# Designing a minibinder for a Ferrimonas DUF4440 protein

The target is a DUF4440 domain-containing protein from Ferrimonas.

Target sequence: MFRFLMIGLLFAPWAHAMEVVDPNTEINPIYDLFVQAYQQLDAAPLSQRYGVKACMMGVSERDGFFEGPEQIRTAYQRWFDKIRAKEGSIDIRFRVVNRNVSDETVTDAGFYLIRYSPAESSQQAPSEFAGKFIMTFRQDDQGEWQIEVDSASRVKAELFHQATAKQGLYFAEPFEIMAAQDSHPEP

Starting binder: MIDLLSDKNKEKVAAFTDEQKEALQEVDDEFREDGLYDGGELTDEEVATLFQFSAQILFYRDFIFN

Backbone model:
């Protein structure tokens, strides 16, 4: 009878220590889901990381807000399907410059760089363009980090390139320079 | 903004398709509205920004606006 009481008391203190999670190791992989979604032209895995009440700002002057994983998936997938139909490709890179951590929320600010590569048969050079973003993450009822707010606007690409790496924040390399073509588009 | 371009960059713009020229005109209008032109010849960095933004506008027209 007394042998079982001693074992039970030794385990209780350690259970509380396992509840601490490093937000950097949990948040940084979400940027890889963006990279994979762009590369694969498939929004489904990425859209599942948006919370049920997530709000994404549209990228054009014609767009309002997209709310929830389904509207966000549809917006991305419509875009990706058109790129695929023209036999093009699109890639994205991120540089997080600020991360504010609160109890159940994380807010990132950073830059992204996009490269669009037209179909090889078009003989058009790739183009690169950049934005700044604010992204807020919240833990759901299962403790998983989900995107709650996603907002971006256009910037000069030099802002991405000038961003400085900070310890523990997501920081990508730029795109490889295309040796066979000029950096500017030509007809 | 054409008057502010070097001869090399004027030649590049002259060779643009109608769609590329339309996108460039939209950026030109935006820069003019924002008061970004000072009347001098554009630097290489300013030209790169104009062409970058026009390529982005054309990308949005092709893939987002339809």
């Amino acid at each position: 009878m007394f042998r079982f009481l001693m074992i039970g008391l030794l385990f209780a203190p350690w259970a509380h220590a396992m509840e601490v999670v490093d937000p950097n190791t949990e948040i940084n992989p979400i940027y890889d889901l963006f990279v994979q979604a762009y590369q694969q032209l498939d929004a489904a895995p990425l859209s599942q990381r948006y919370g049920v009440k997530a709000c994404m700002m549209g990228v054009s002057e014609r767009d309002g807000f997209f709310e929830g994983p389904e509207q966000i998936r549809t917006a991305y997938q419509r875009w990706f399907d058109k790129i695929r139909a023209k036999e093009g490709s699109i890639d994205i890179r991120f540089r997080v410059v600020n991360r504010n951590v609160s109890d159940e929320t994380v807010t990132d600010a950073g830059f992204y760089l996009i490269r669009y590569s037209p179909a090889e048969s078009s003989q058009q050079a790739p183009s690169e363009f950049a934005g700044k973003f604010i992204m807020t993450f919240r833990q759901d009822d299962q403790g998983e980090w989900q995107i709650e707010v996603d907002s971006a606007s256009r910037v000069k690409a030099e802002l991405f390139h000038q961003a400085t790496a900070k310890q523990g924040l997501y920081f990508a390399e730029p795109f490889e320079i295309m040796a066979a073509q000029d950096s500017h588009p030509e007809p | 903004m054409i008057d502010l371009l070097s001869d090399k960059n004027k030649e590049k713009v002259a060779a643009f398709t109608d769609e590329q020229k339309e996108a460039l005109q939209e950026v030109d209008d935006e820069f003019r509205e924002d008061g970004l032109y000072d009347g001098g010849e554009l630097t290489d960095e300013e030209v790169a920004t104009l062409f970058q933004f026009s390529a982005q506008i054309l990308f949005y027209r092709d893939f987002i606006f339809n």

All structures and binding outcomes here come from computed models, not from measurement.

## 1. F59Y and Y60Q

The first design adds a hydroxyl to F59 and replaces the Y60 ring with an amide, both in the binder's third helix. The parent, meaning the best design so far, is the starting binder, which has no reliable pose from which to read contacts. Predicted binding is reduced. The variant cannot be placed confidently either, so contacts offer no explanation, and the parent stays.

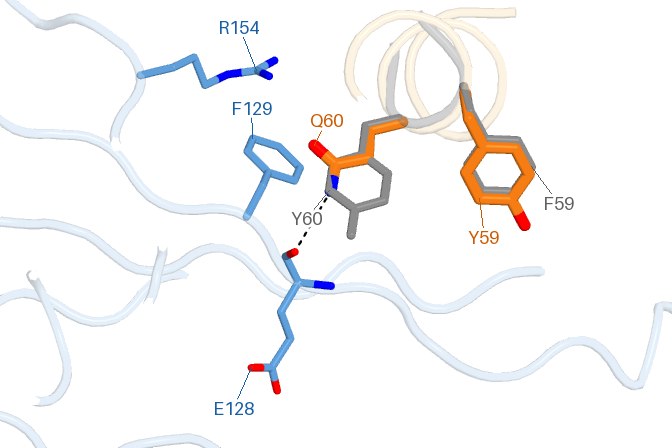
F59Y and Y60Q near target E128, F129 and R154, with the old binder laid onto the new pose, old side chains gray, new ones orange and target residues blue. Each close-up shows one of several predicted models, with close polar atoms joined by dashes; a bond that most other predictions lack is treated as absent in the text.

## 2. E45S and F59H

Again in helix 3, serine replaces the acidic E45 and histidine replaces F59, neither of which has known contacts. Predicted affinity falls. With the pose still uncertain, the cause is unclear, and both are discarded.

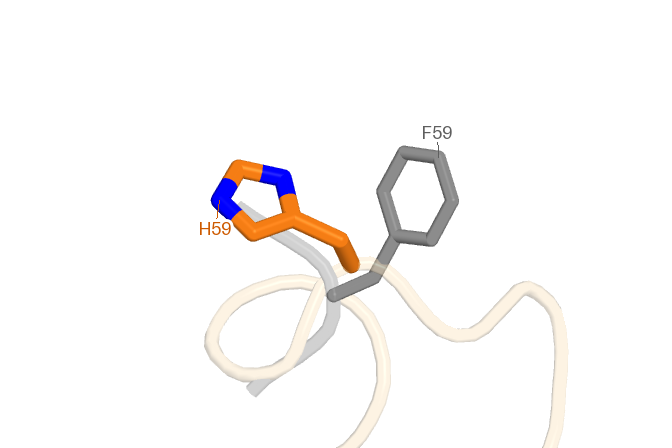
F59H, with the old binder laid onto the new pose and no target residue close enough to draw.

## 3. A48L, F53L and D62Y

These helix 3 substitutions enlarge A48, remove the F53 ring and exchange the charge of D62 for an aromatic group. The old residues' partners are unknown. The result is reduced predicted binding, with no dependable pose to explain it, and none is kept.

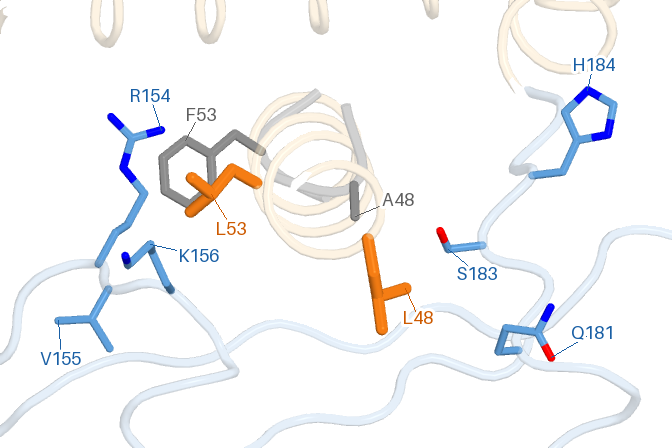
F53L and A48L with target R154, V155, K156, Q181, S183 and H184.

## 4. F16R and A48Y

Arginine replaces F16 in a binder loop, and tyrosine replaces A48 in helix 3, still without known contacts. Predicted affinity falls. No interface emerges that could show why, so the starting binder remains the parent.

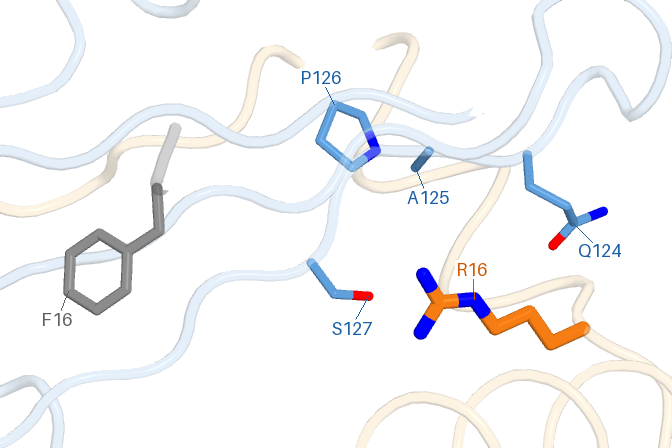
F16R near target Q124, A125, P126 and S127, with the old binder laid onto the new pose.

## 5. A55N and F65Y

A55 in helix 3 gains an amide, and F65 in the C-terminal loop gains a hydroxyl. Neither has an assignable partner in the parent. Predicted binding is improved, and a confident pose appears.

N55 rests against target S127 and hydrogen-bonds to the backbone of target E128, which an alanine side chain cannot do. Y65 lies on target loop residues S60 and R62, its backbone bonding to the latter. These two anchors may settle the binder in place, though their shares cannot be separated. Both are carried forward.

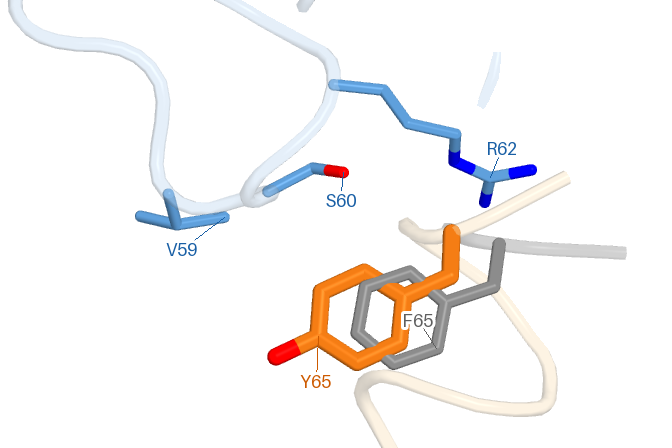
F65Y with target V59, S60 and R62.

## 6. T49D, Y60I and N66D

In helix 3, T49 touches target K156 and Y60 touches target V59. The terminal N66 only grazes target R62, R78 and K82. With two acids and an isoleucine in their places, predicted affinity rises.

D49 forms a salt bridge with target K156, and D66 another with target R78, while I60 just brushes target V59 and S60. Binder Q52 gains contacts with target F129 and K156 and a bond to the target V155 backbone, although N55 loses its hydrogen bond. Matching acids to basic partners probably contributes. This design becomes the parent.

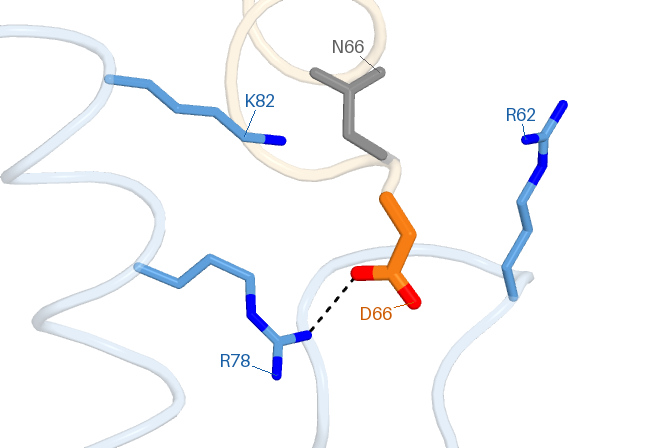
N66D with target R62, R78 and K82.

## 7. K8R and F63W

K8, in helix 1, has no lasting contact with the target, whereas F63, in helix 3, nestles among target K82, I83, K86 and Y116. With arginine and tryptophan there, predicted affinity falls sharply and the pose becomes unreliable. The larger indole may not fit the space the phenyl ring occupies, though K8R cannot be excluded. Both are dropped.

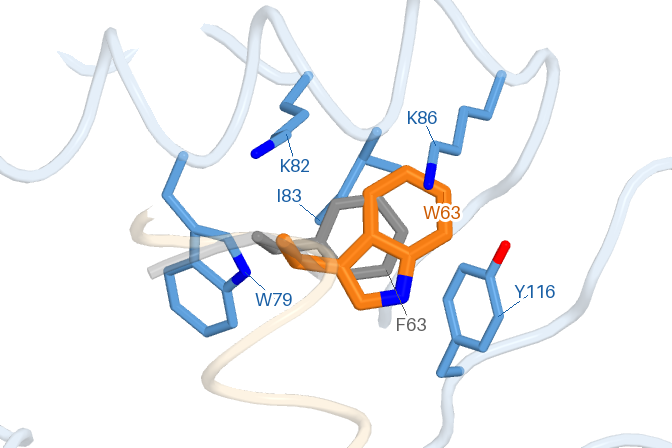
F63W with target W79, K82, I83, K86 and Y116.

## 8. F63V and D66E

This design shrinks F63, which touches target K82, I83, K86 and Y116, and lengthens D66, the partner of target R78. Predicted binding is reduced.

V63 reaches only target I83 and Y116. E66 loses the salt bridge and merely skims target K82, while binder Y65 trades its hydrogen bond to target E61 for one to S60. Binder K12 also loses a salt bridge with target D182. Valine seems too small, and retaining a charge does not guarantee retaining its partner. The parent stands.

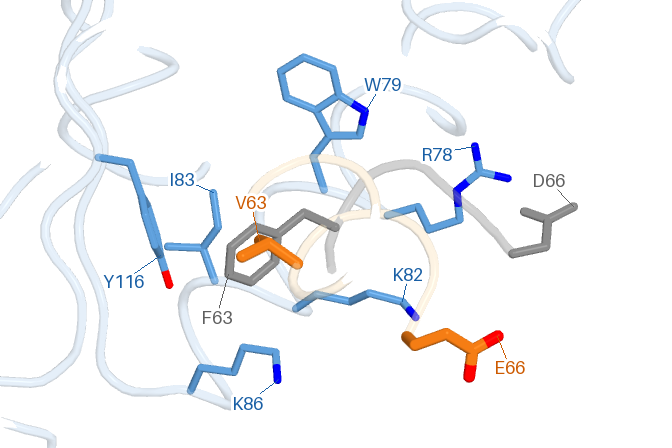
F63V and D66E with target R78, W79, K82, I83, K86 and Y116.

## 9. I60L and F63M

I60, lightly touching target V59 and S60, becomes leucine, and the well-packed F63 becomes methionine. Although both stay hydrophobic, predicted binding is greatly reduced, and no trustworthy pose remains. A flexible chain may be a poor substitute for the flat ring at 63, but the leucine could also contribute. Neither is retained.

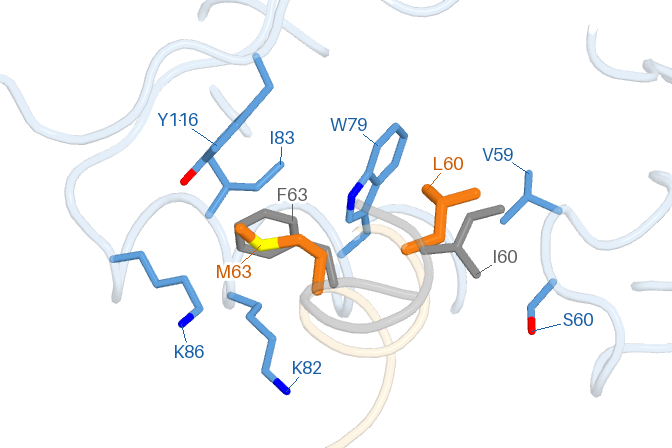
F63M and I60L with target V59, S60, W79, K82, I83, K86 and Y116.

## 10. A23F and D49T

A23, in helix 2, has no regular target partner and becomes phenylalanine. D49, paired with target K156, reverts to threonine. Predicted affinity falls.

F23 finds no partner, and T49 still touches the lysine but cannot form a salt bridge. Bridges from binder K12 and E30 to target D182 and R154, respectively, also disappear. The loss is consistent with a useful charge at 49, and the parent is kept.

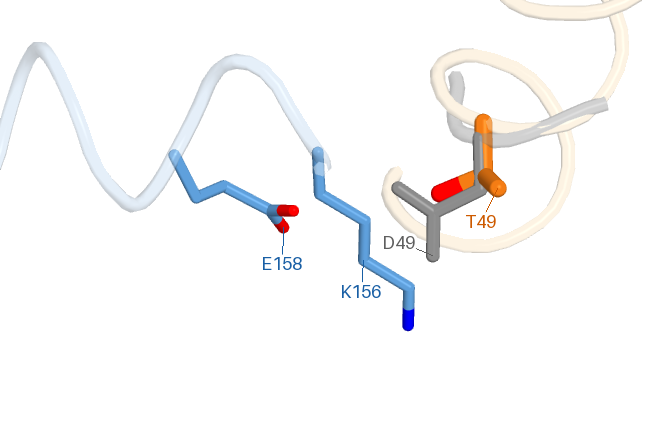
D49T with target K156 and E158.

## 11. Q52N and Q56A

Two helix 3 glutamines are shortened. Q52 lies against target F129, K156 and A157 and bonds to the backbone of target V155 and A157; Q56 touches target F129 and R154. Predicted binding is improved.

N52 stays on target F129 and bonds to the backbone of target A130 and V155, while A56 keeps both of its predecessor's partners. Binder N55 regains its bond to target E128 and meets F129, and binder I60 reaches target R154. Shorter side chains may let the helix sit more snugly against the target's strands. The gain comes despite loss of the K12 and E30 salt bridges, suggesting that those are dispensable. Both substitutions pass into the parent.

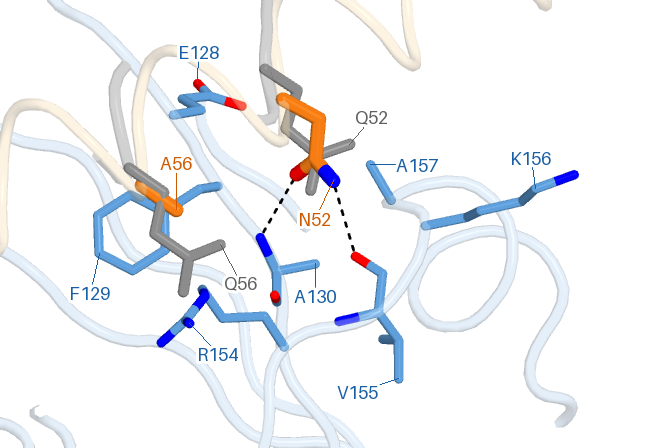
Q52N and Q56A with target E128, F129, A130, R154, V155, K156 and A157.

## 12. E45N and I57K

In helix 3, E45 sits close to the like-charged target E158, and I57 makes no consistent target contact. With asparagine and lysine in their places, predicted affinity rises.

Neither new residue engages the target steadily, although binder N52 now touches target A157. Relief of charge repulsion is a plausible reason, and lysine may better suit a position outside the interface. Both are carried forward.

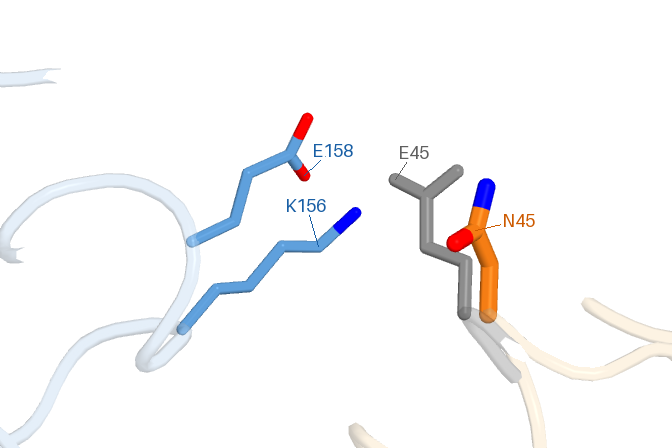
E45N with target K156 and E158.

## 13. D49T and Y65F

This design removes the D49 charge that pairs with target K156, along with the Y65 hydroxyl. Y65 lies along target S60, E61 and R62, hydrogen-bonding to E61 and, through its backbone, to target K82. Predicted affinity falls steeply, and the binder can no longer be placed with confidence.

D49T left a pose intact in design 10, so the hydroxyl may matter too, although the parents differ. Both reversions are rejected.

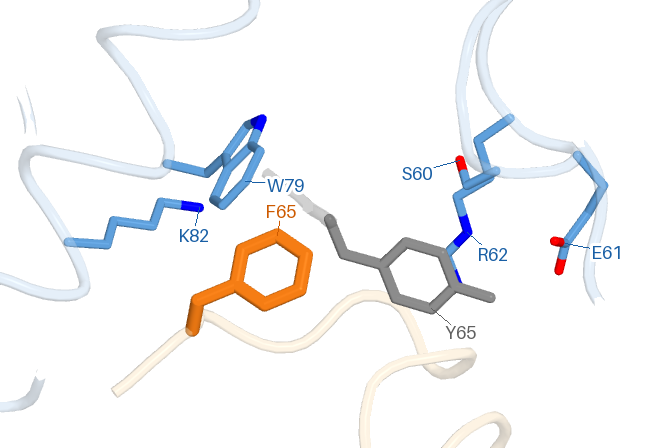
Y65F with target S60, E61, R62, W79 and K82, the variant laid onto the earlier design's pose.

## 14. N52Q and F63M

N52, bonded to the backbone of target A130 and V155, returns to glutamine, while methionine replaces F63 against target K82, I83, K86 and Y116. Predicted binding is much reduced, with no reliable pose. Glutamine was accommodated in earlier parents, whereas both F63M designs lose their pose, so suspicion falls mainly on the methionine. The parent stays.

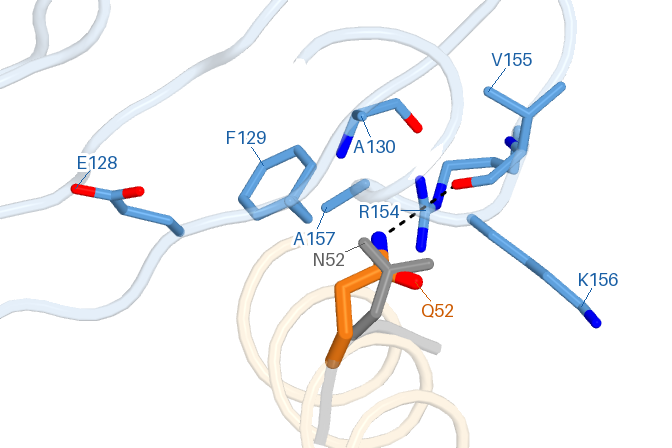
N52Q with target E128, F129, A130, R154, V155, K156 and A157.

## 15. A15N, F63I and D66T

A15 in helix 1, which has no steady partner, becomes asparagine. Isoleucine replaces the packed F63 ring, and threonine replaces D66, the partner of target R78. A large fall in predicted affinity follows.

The pose shifts, with N15 still unengaged. I63 touches target W79, I83, K86 and Y116, and the backbones of I63 and T66 bond to target K82. However, the R78 salt bridge is gone, as are the bonds from binder Y65 to target E61 and K82. The new contacts apparently cannot replace the old arrangement, and all three substitutions are discarded.

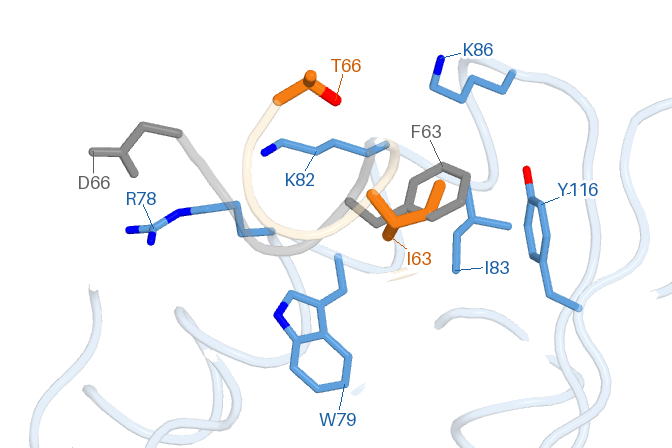
F63I and D66T with target R78, W79, K82, I83, K86 and Y116.

## 16. E11S, Y65R and D66S

Serine replaces both E11, a helix 1 residue without lasting contacts, and D66, which pairs with target R78. Arginine replaces Y65 on the target's S60–R62 loop. Predicted binding is severely reduced, and the pose is uncertain. The tail loses its ring and acidic side chain and gains a positive charge near target R62, R78 and K82, which is probably unfavorable. Nothing is carried forward.

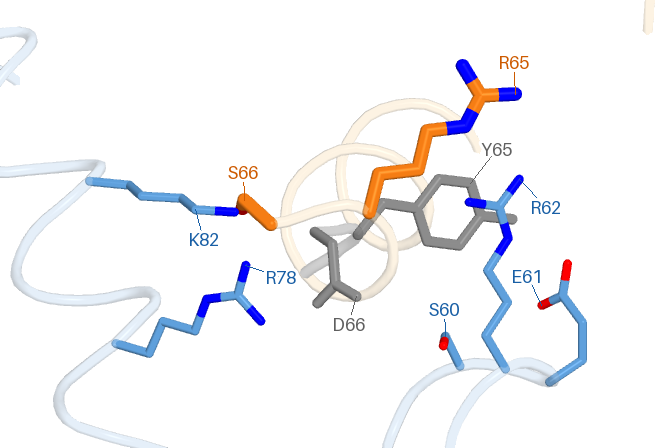
Y65R and D66S with target S60, E61, R62, R78 and K82, the variant laid onto the earlier design's pose.

## 17. F16L, F53I and F59I

Three phenylalanines become aliphatic. The loop residue F16 has no stable target contact. In helix 3, F53 covers target R154, V155 and K156, and F59 sits among target W79, I83, I90, Y116 and F129. Predicted affinity falls heavily, leaving no dependable pose. Isoleucine probably underfills these sites, particularly the aromatic-rich pocket around 59, though the effects are not isolated. The parent is retained.

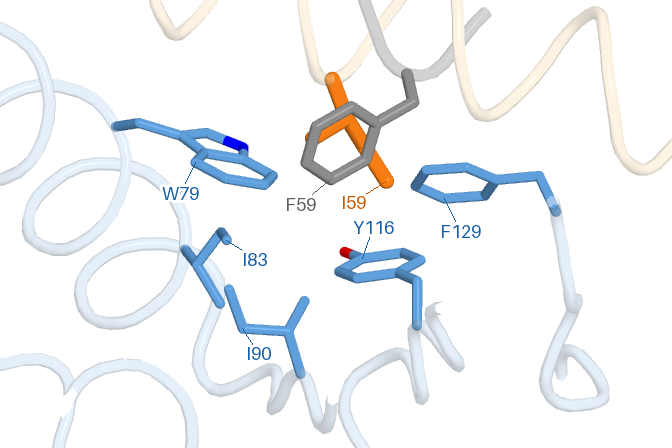
F59I with target W79, I83, I90, Y116 and F129.

## 18. V13L and N52L

Leucine replaces V13, which makes no steady target contact from helix 1, and N52, which touches target F129 and A157 and bonds to the backbone of target A130 and V155. Predicted binding is greatly reduced, and confidence in the pose is lost. Leucine resembles asparagine in shape but lacks its hydrogen-bonding amide, a likely cause, although V13L might disturb the binder's fold. Neither is kept.

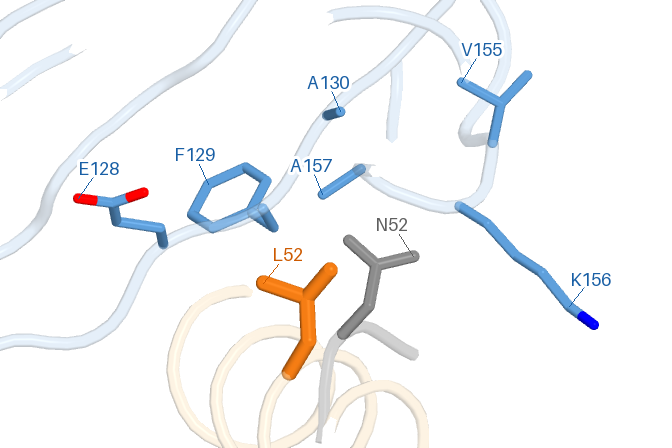
N52L with target E128, F129, A130, V155, K156 and A157.

## The resulting binder and what the target favors

Design 12 is the best overall, with a confidently modelled interface and predicted binding far better than at the start. It carries E45N, T49D, Q52N, A55N, Q56A, I57K, Y60I, F65Y and N66D.

Final binder: MIDLLSDKNKEKVAAFTDEQKEALQEVDDEFREDGLYDGGELTDNEVADLFNFSNAKLFIRDFIYD

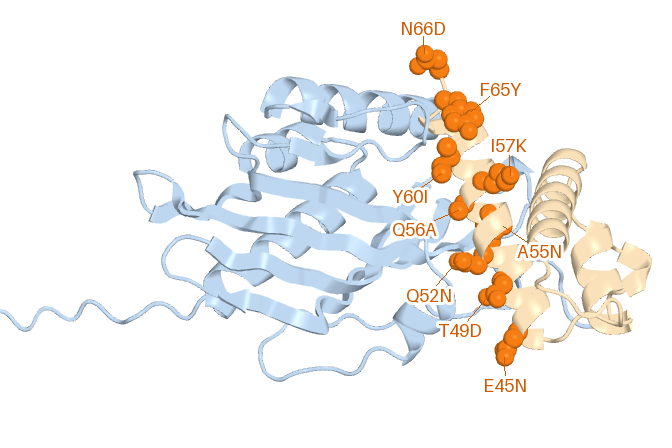
The final complex, with the target pale blue, the binder pale orange and side chains that differ from the start as orange spheres.

Binder helix 3 and its tail carry the interface. Because substitutions were made in groups, individual preferences remain inferences. The predictions favor phenylalanine at 59 in the pocket of target W79, I83, I90, Y116 and F129, at 63 against target K82, I83, K86 and Y116, and at 53 over target R154–K156. Isoleucines at 60 and 64 add packing on target V59.

Around this core, they favor asparagine at 52 and 55 to bond with the target backbone, a small residue at 56 beside target F129, and tyrosine at 65 to bond with target E61. Aspartates at 49 and 66 complement target K156 and R78.

The predictions argue against an acid at 45 near target E158, a nonpolar residue at 52, a positive tail, loss or lengthening of the acid at 66, and larger or aliphatic replacements for the ring at 63.